Biochemist: What does it take to bind a surface that mixes arginines and lysines with greasy side chains? Burying a charge costs it its water, so covering one kind of residue could penalize the other.

Structural biologist: That is the problem at this site on a DUF3489 domain-containing protein from Paracoccaceae. All the structures and outcomes here come from computation, with no experimental check.

Biochemist: The target sequence is: MARTVKTKDDPATQPVEAPDATTTTTETAARTPRPGSKLAKVVELLEGGAGATIAEIMAATSWQQHTVRGAFAGSITKKLGRALTSEKIEGRGRVYRIAARQD

The starting 71-residue minibinder is: SNGRMSADEVDRESFEAYAEILRARERGNPEAEELIRILSRADRRFLRDESSETIEALAGAIAYVRRRLAQ

Here is the predicted structure of the unmutated complex.
């Protein structure tokens, strides 16, 4: 086990970078986040009728603010192909939602 | 005041700025972590209070990020 050094055996370390031993049917659901991941949790919050603020997502994921913003720009809109909307709601802040597929 | 961005516009532009920094980080740009901190500070103030002051500060941070990344 050449990678028994604790900092060098993760996917950013040197296994074969195949830590994406797929959890399930990745190709079949390419536009769906991996179940149980923090990205999946973010999508659930944003699909919920109430949406979510950045602070609420940070609390739910333990992510920093810039990680949430990066997930919006890279993971949700670009990789997953979902559209985000936002709206300022008095008393709550700027609320983000994934645009509903009404069709 | 000329060319003043709306809250909605500056929020959208911040998405693009974060994406630009993250791409630069992947390429090994040594400034990326500091640019994230600068942008995130202005973004946090804007999210607390969408005033003309915080909108302009966020717009300024976005412009600064883009100038640094254009180096």
């Amino acid at each position: 086990m050449a990678r028994t050094v604790k900092t060098k055996d993760d996917p950013a370390t040197q296994p074969v970078e195949a830590p994406d031993a797929t959890t399930t049917t990745t190709e079949t659901a390419a536009r769906t986040p991996r179940p149980g991941s923090k990205l999946a949790k973010v999508v659930e919050l944003l699909e919920g009728g109430a949406g979510a603020t950045i602070a609420e997502i940070m609390a739910a994921t333990s992510w920093q603010q810039h990680t949430v913003r990066g997930a919006f720009a890279g993971s949700i809109t670009k990789k997953l192909g979902r559209a985000l909307t936002s709206e300022k709601i008095e008393g709550r802040g700027r609320v983000y939602r994934i645009a509903a597929r009404q069709d | 005041s000329n060319g003043r961005m709306s809250a909605d516009e500056v929020d959208r532009e911040s998405f693009e700025a974060y994406a630009e920094i993250l791409r630069a980080r992947e390429r090994g740009n040594p400034e990326a972590e500091e640019l994230i901190r600068i942008l995130s500070r202005a973004d946090r103030r804007f999210l607390r209070d969408e005033s003309s002051e915080t909108i302009e500060a966020l717009a300024g941070a976005i412009a600064y990020v883009r100038r640094r990344l254009a180096q």

How do they meet?

Structural biologist: Two binder helices and a loop face the target's helices, which carry Q65, H66, R69 and F72, and its strands, which carry K88, R94 and Y96. Each step makes swaps in the parent, the best binder so far, and is judged against it.

Biochemist: What does D43K do, in the binder's second helix?

Structural biologist: It is predicted to bind far worse. D43 forms a salt bridge with the target's R69, and with lysine there is no reliable pose. Placing a positive charge beside that arginine is the likely cause.

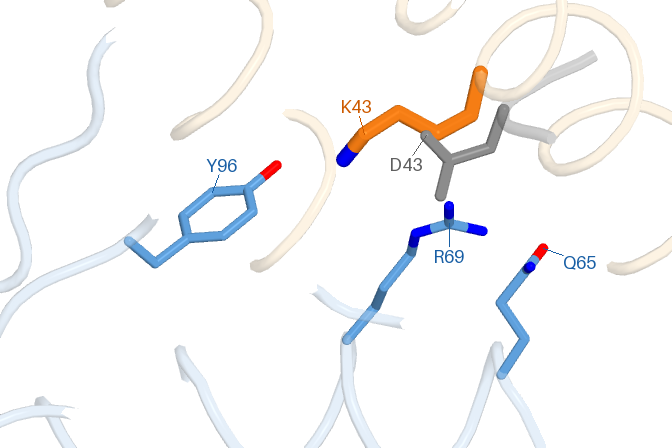
D43K near target Q65, R69 and Y96, with the old side chain gray, the new one orange and target residues blue. Throughout, dashed lines are the polar contacts of just the one model drawn; the description keeps to bonds found in a majority of the models.

Biochemist: And S40T, a turn earlier?

Structural biologist: Predicted binding holds level. Serine makes a backbone hydrogen bond with target Q65, while threonine rests against Q65 and H66, apparently an even trade.

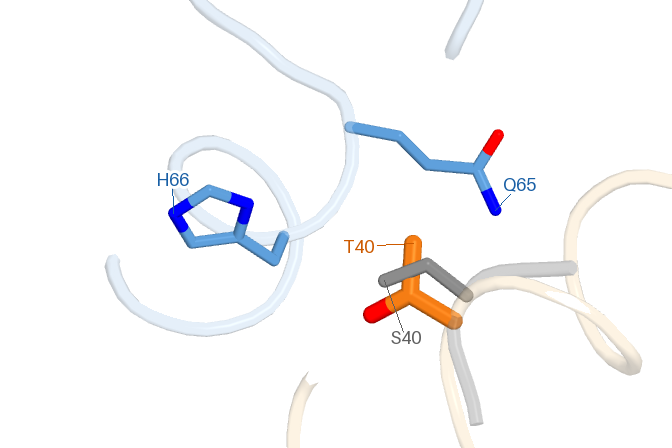
S40T with target Q65 and H66.

Biochemist: How about Y18V, in the first helix?

Structural biologist: The modelled interaction is about as strong. Both side chains lie against target R69, so the ring seems dispensable. The starting design remains the parent.

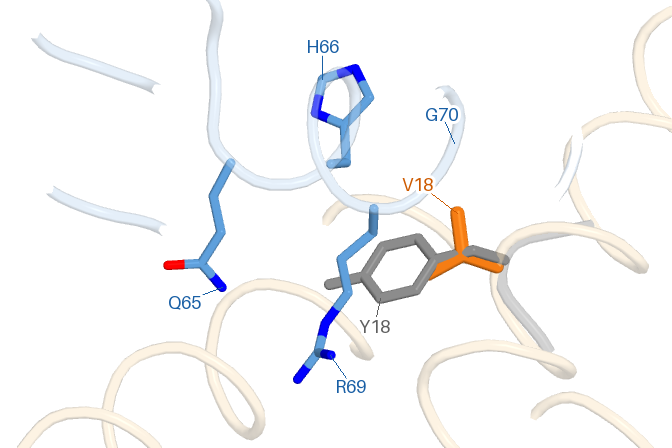
Y18V with target Q65, H66, R69 and G70.

Biochemist: What about A7D together with S14A, on that same helix?

Structural biologist: A predicted gain, and the pair is carried forward. A7 only grazes target R94, whereas aspartate forms a salt bridge with it. Position 14 just brushes target R69 before and after. The bridge is a plausible explanation, but neither swap is tested alone.

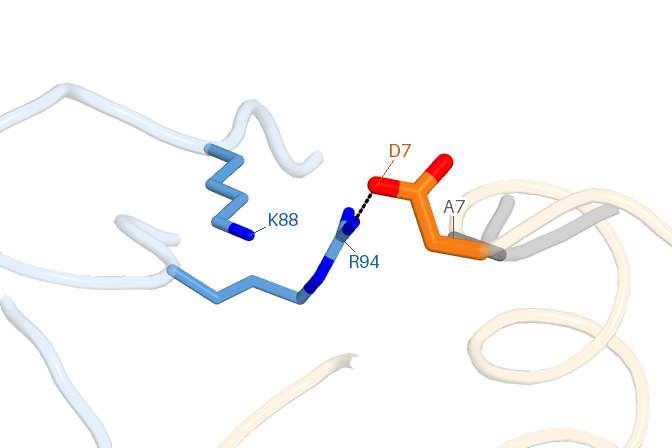
A7D with target K88 and R94.

Biochemist: Then S40D?

Structural biologist: No real change is predicted. In this parent S40 hardly reaches target Q65 and H66. Aspartate makes a backbone hydrogen bond with Q65 and a hydrogen bond with H66, and binder D11 adds a backbone one with target R69. These bonds may only repay the cost of displacing water. We keep serine.

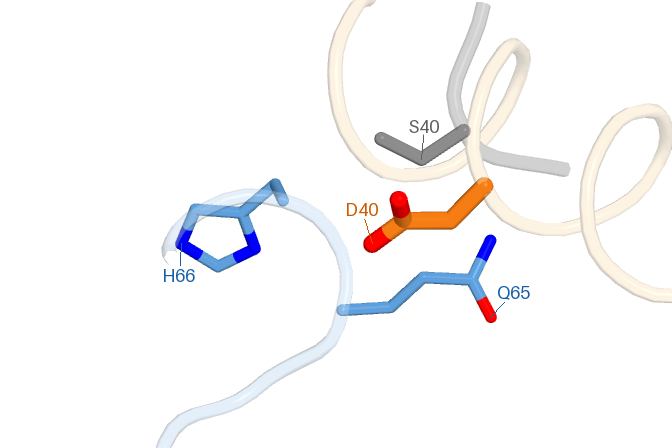
S40D with target Q65 and H66.

Biochemist: What happens with F46D, in the second helix?

Structural biologist: The modelled interaction gets much weaker. F46 only skims target R69 and R94, but the aspartate sits against I54 and Q65 in a shifted pose. Binder Y18 and L47 lose their packing, D43 trades its hydrogen bond to target Q65 for a backbone one, and R45 approaches the like-charged target R69. A new salt bridge from binder D7 to target K88 does not compensate. The ring may help hold the binder in position.

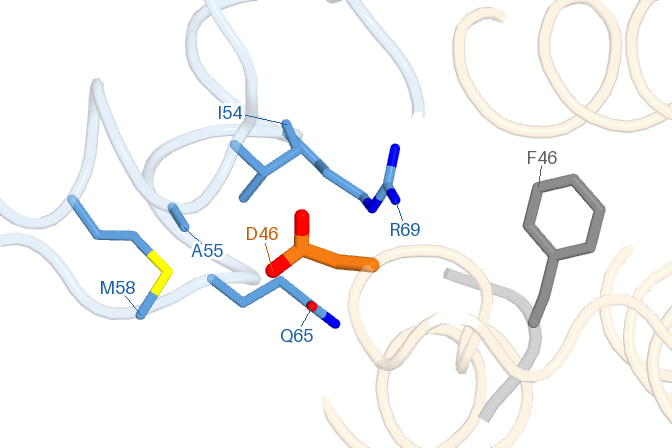
F46D with target I54, A55, M58, Q65 and R69, the old binder superimposed on the new pose.

Biochemist: And L22H, in the first helix?

Structural biologist: That is a predicted loss. Leucine lies on target G70, where the absence of a side chain lets a nonpolar group come close. The more polar histidine gives that up and scarcely reaches G74.

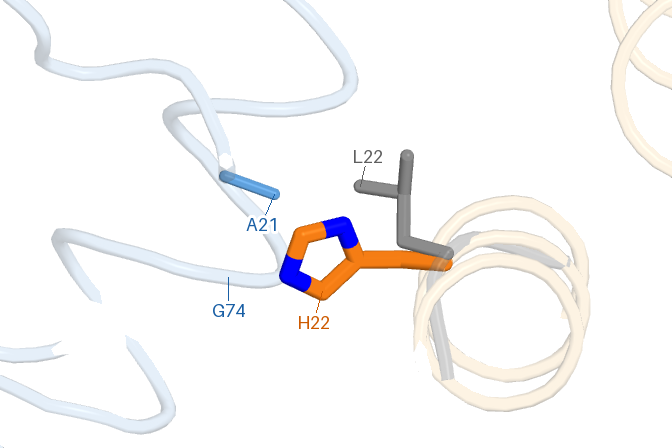
L22H with target A21 and G74, the old binder overlaid on the new pose.

Biochemist: Suppose the step is D7Y with R23L?

Structural biologist: It is predicted to bind much worse. Tyrosine leans on target R94 in place of the salt bridge, while leucine removes a positive charge near target K78 and makes little contact. Losing the bridge may outweigh any relief from repulsion, though the two effects cannot be separated.

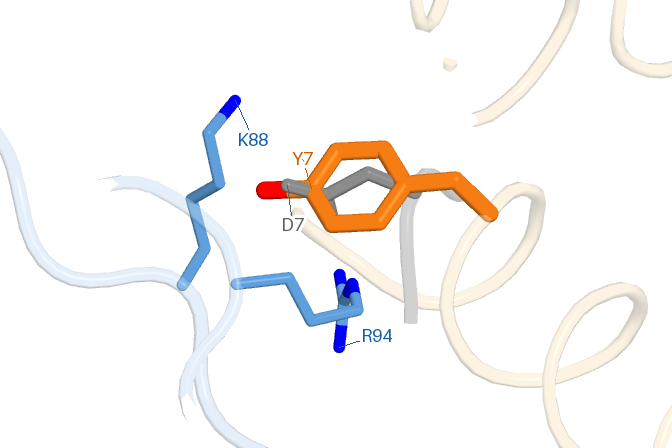
D7Y with target K88 and R94.

Biochemist: What of A19V and L47Y, one in each helix?

Structural biologist: A large predicted loss. Valine presses against target A73 and K78, where alanine just grazes A73. Tyrosine keeps leucine's contact with target I54, exchanges Q65 for A55, and hydrogen bonds to the A55 backbone. These contacts do not explain the loss, and either swap could be responsible.

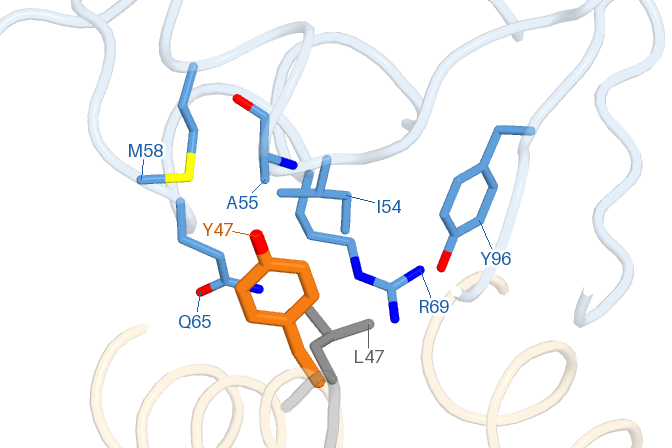
L47Y with target I54, A55, M58, Q65, R69 and Y96.

Biochemist: And D43H with F46L?

Structural biologist: Predicted binding falls sharply, and no convincing pose emerges. The parent's D43 hydrogen bonds to target Q65 and pairs with R69, and histidine lacks its negative charge. Removing the F46 ring may contribute too.

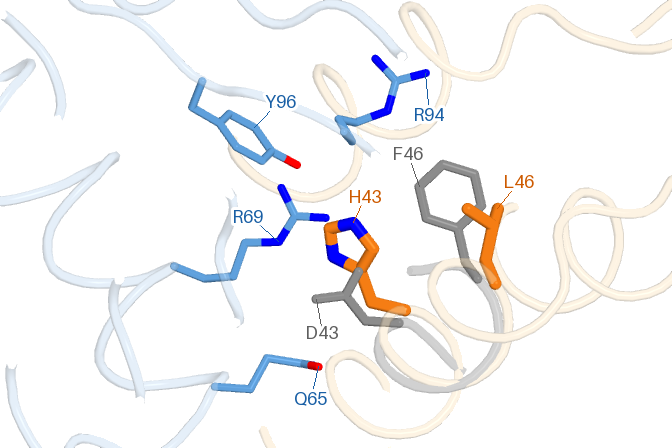
D43H and F46L with target Q65, R69, R94 and Y96, the variant placed on the parent's pose.

Biochemist: How does D7Y fare alongside D43S?

Structural biologist: It is predicted to bind far worse, with the binder's placement uncertain. The swaps remove acids that pair with target R94 and R69, respectively. That fits a need for charge pairing, without showing which acid matters more.

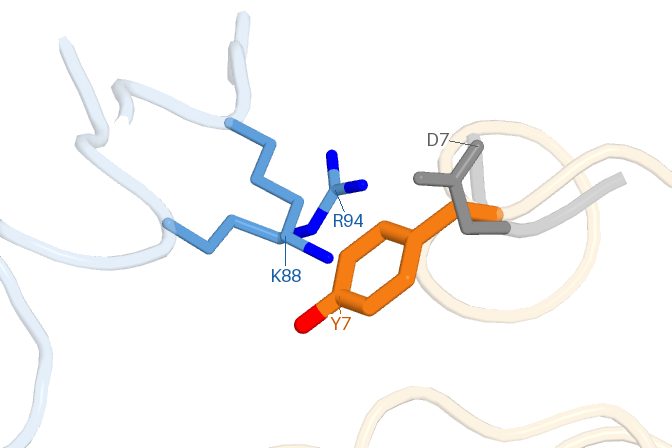
D7Y with target K88 and R94, the variant placed on the parent's pose.

Biochemist: What about E50Q, in the binder's loop?

Structural biologist: The modelled interaction gets weaker. Glutamate lies against target K88 and forms a salt bridge with R94. Glutamine, similar in shape but neutral, makes only glancing contact with either. The parent is still the A7D, S14A design.

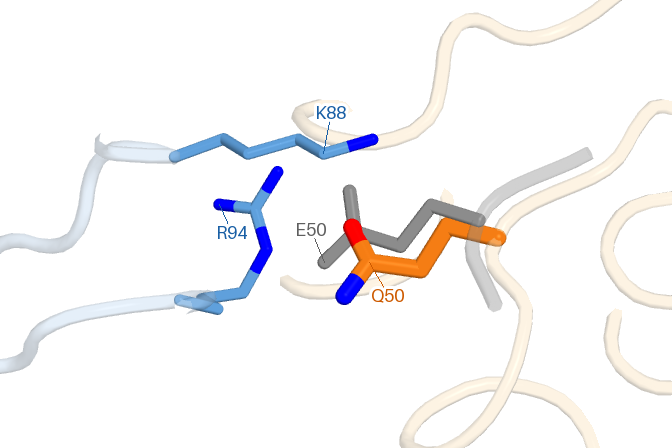
E50Q with target K88 and R94.

Biochemist: And F15D, in the first helix?

Structural biologist: This one is predicted to bind better and becomes the parent. Phenylalanine covers target F72, A73, T77 and L84. Aspartate keeps the F72 contact and forms a salt bridge with R69. Binder D11 also gains a backbone hydrogen bond with R69, while L22 leaves target G70. A small polar partner for the arginine seems worth more than the nonpolar coverage.

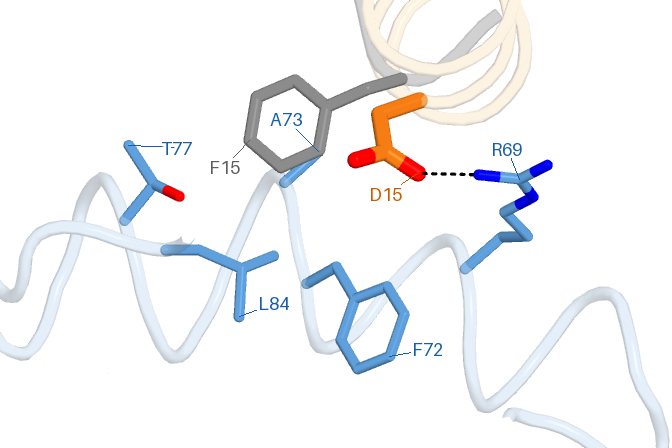
F15D with target R69, F72, A73, T77 and L84.

Biochemist: What does Y18I do?

Structural biologist: The modelled interaction gets stronger, so isoleucine is carried forward. Like tyrosine, it rests on target H66 and R69, but binder A14 and D43 now pack against R69 too. A smaller side chain may let the helices settle closer. Size cannot be the whole story, since valine makes no difference in the starting design.

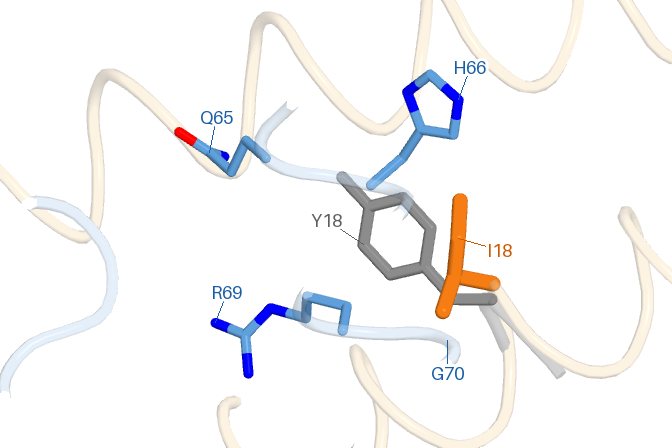
Y18I with target Q65, H66, R69 and G70.

Biochemist: And E50Q on this parent?

Structural biologist: Here predicted binding is essentially unchanged. Glutamine loses the salt bridge but stays against target K88 and R94, hydrogen bonding to R94. Binder D11 gains a salt bridge with R94, F46 packs against it, and D49 makes a backbone hydrogen bond with K88, although D43 loses its packing on R69. Neighbors appear to compensate, so a swap's cost can depend on its parent. Glutamate stays.

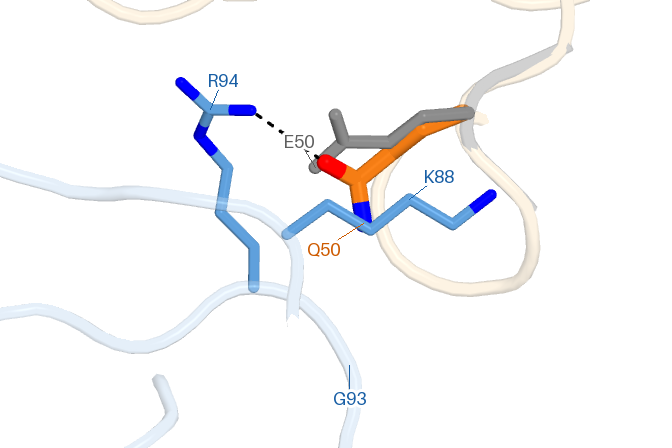
E50Q with target K88, G93 and R94, the old binder superimposed on the new pose.

Biochemist: What about D15N?

Structural biologist: Neither a gain nor a loss is predicted. Asparagine keeps the contact with target F72 and replaces the salt bridge to R69 with a hydrogen bond. This suggests that position 15 needs a polar partner for R69 more than a full charge. Aspartate is retained.

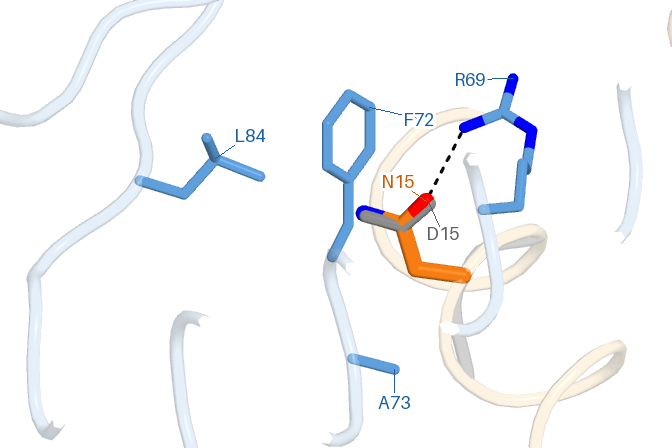
D15N with target R69, F72, A73 and L84.

Biochemist: And A14M with R44F, one in each helix?

Structural biologist: A steep predicted loss, with no dependable pose. A14 sits against target R69, so methionine may not fit. But phenylalanine also replaces a charged residue at the fringe of target Q65, and the blame cannot be assigned.

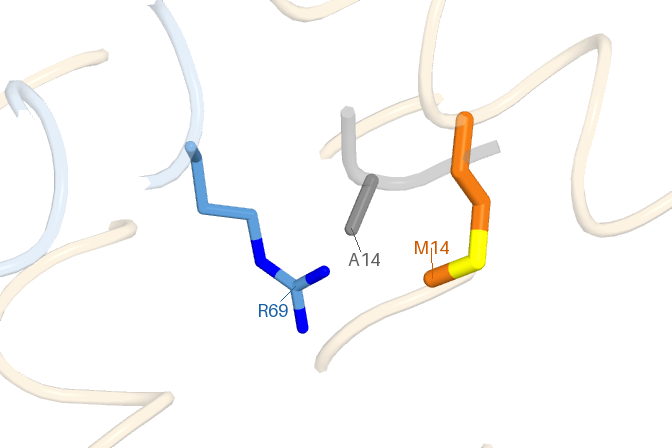
A14M with target R69, the variant placed on the parent's pose.

Biochemist: How about E50K?

Structural biologist: It is predicted to bind far worse, and the pose becomes uncertain. Lysine puts a positive charge where glutamate meets target K88 and R94. Repulsion would explain why reversing the charge costs more than neutralizing it.

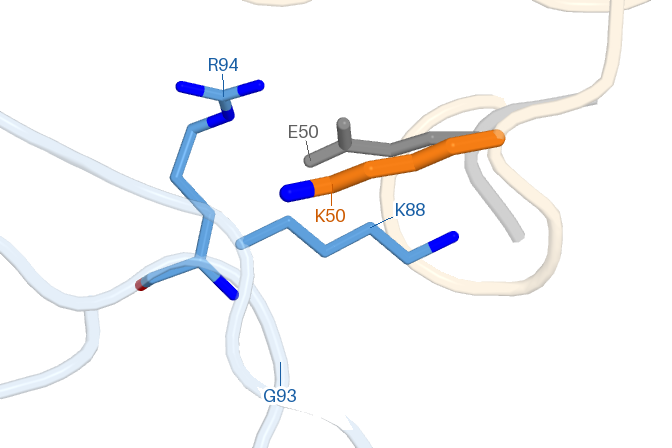
E50K with target K88, G93 and R94, the variant placed on the parent's pose.

Biochemist: Which design comes out best overall?

Structural biologist: The one carrying A7D, S14A, F15D and Y18I. It is predicted to bind far better than the start, with a confidently modelled interface. Its sequence is: SNGRMSDDEVDREADEAIAEILRARERGNPEAEELIRILSRADRRFLRDESSETIEALAGAIAYVRRRLAQ

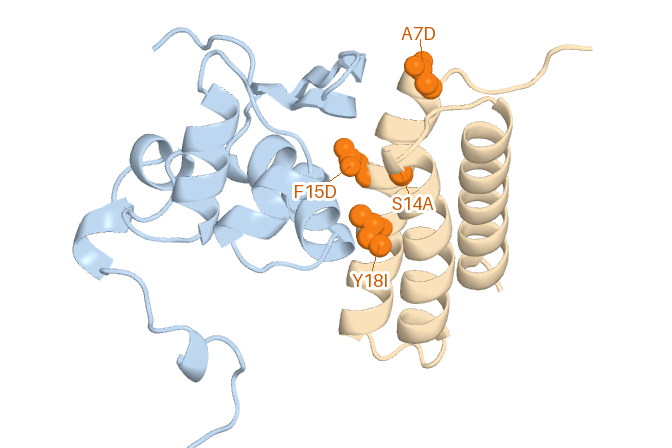
The final complex, with the target pale blue, the binder pale orange and side chains that differ from the start as orange spheres.

Biochemist: So what does this target want from a binder?

Structural biologist: The predictions favor acids around its two arginines. Binder D11, D15 and D43 pair with target R69, while D7, D8 and E50 pair with R94. D11 also hydrogen bonds to target S86 and Y96, and D43 to Q65. Asparagine serves at 15, and glutamine at 50 in one parent only.

Around those charges, they favor modest nonpolar side chains: binder A14 and I18 against target R69, I18 and I36 against H66, and L47 against I54 and Q65. Position 40 tolerates several small polar residues.

They argue against lysine at 43 or 50, aspartate at 46 and histidine at 22. Extra bulk at 7, 14, 19 or 47 is also suspect, though that evidence comes only from paired swaps.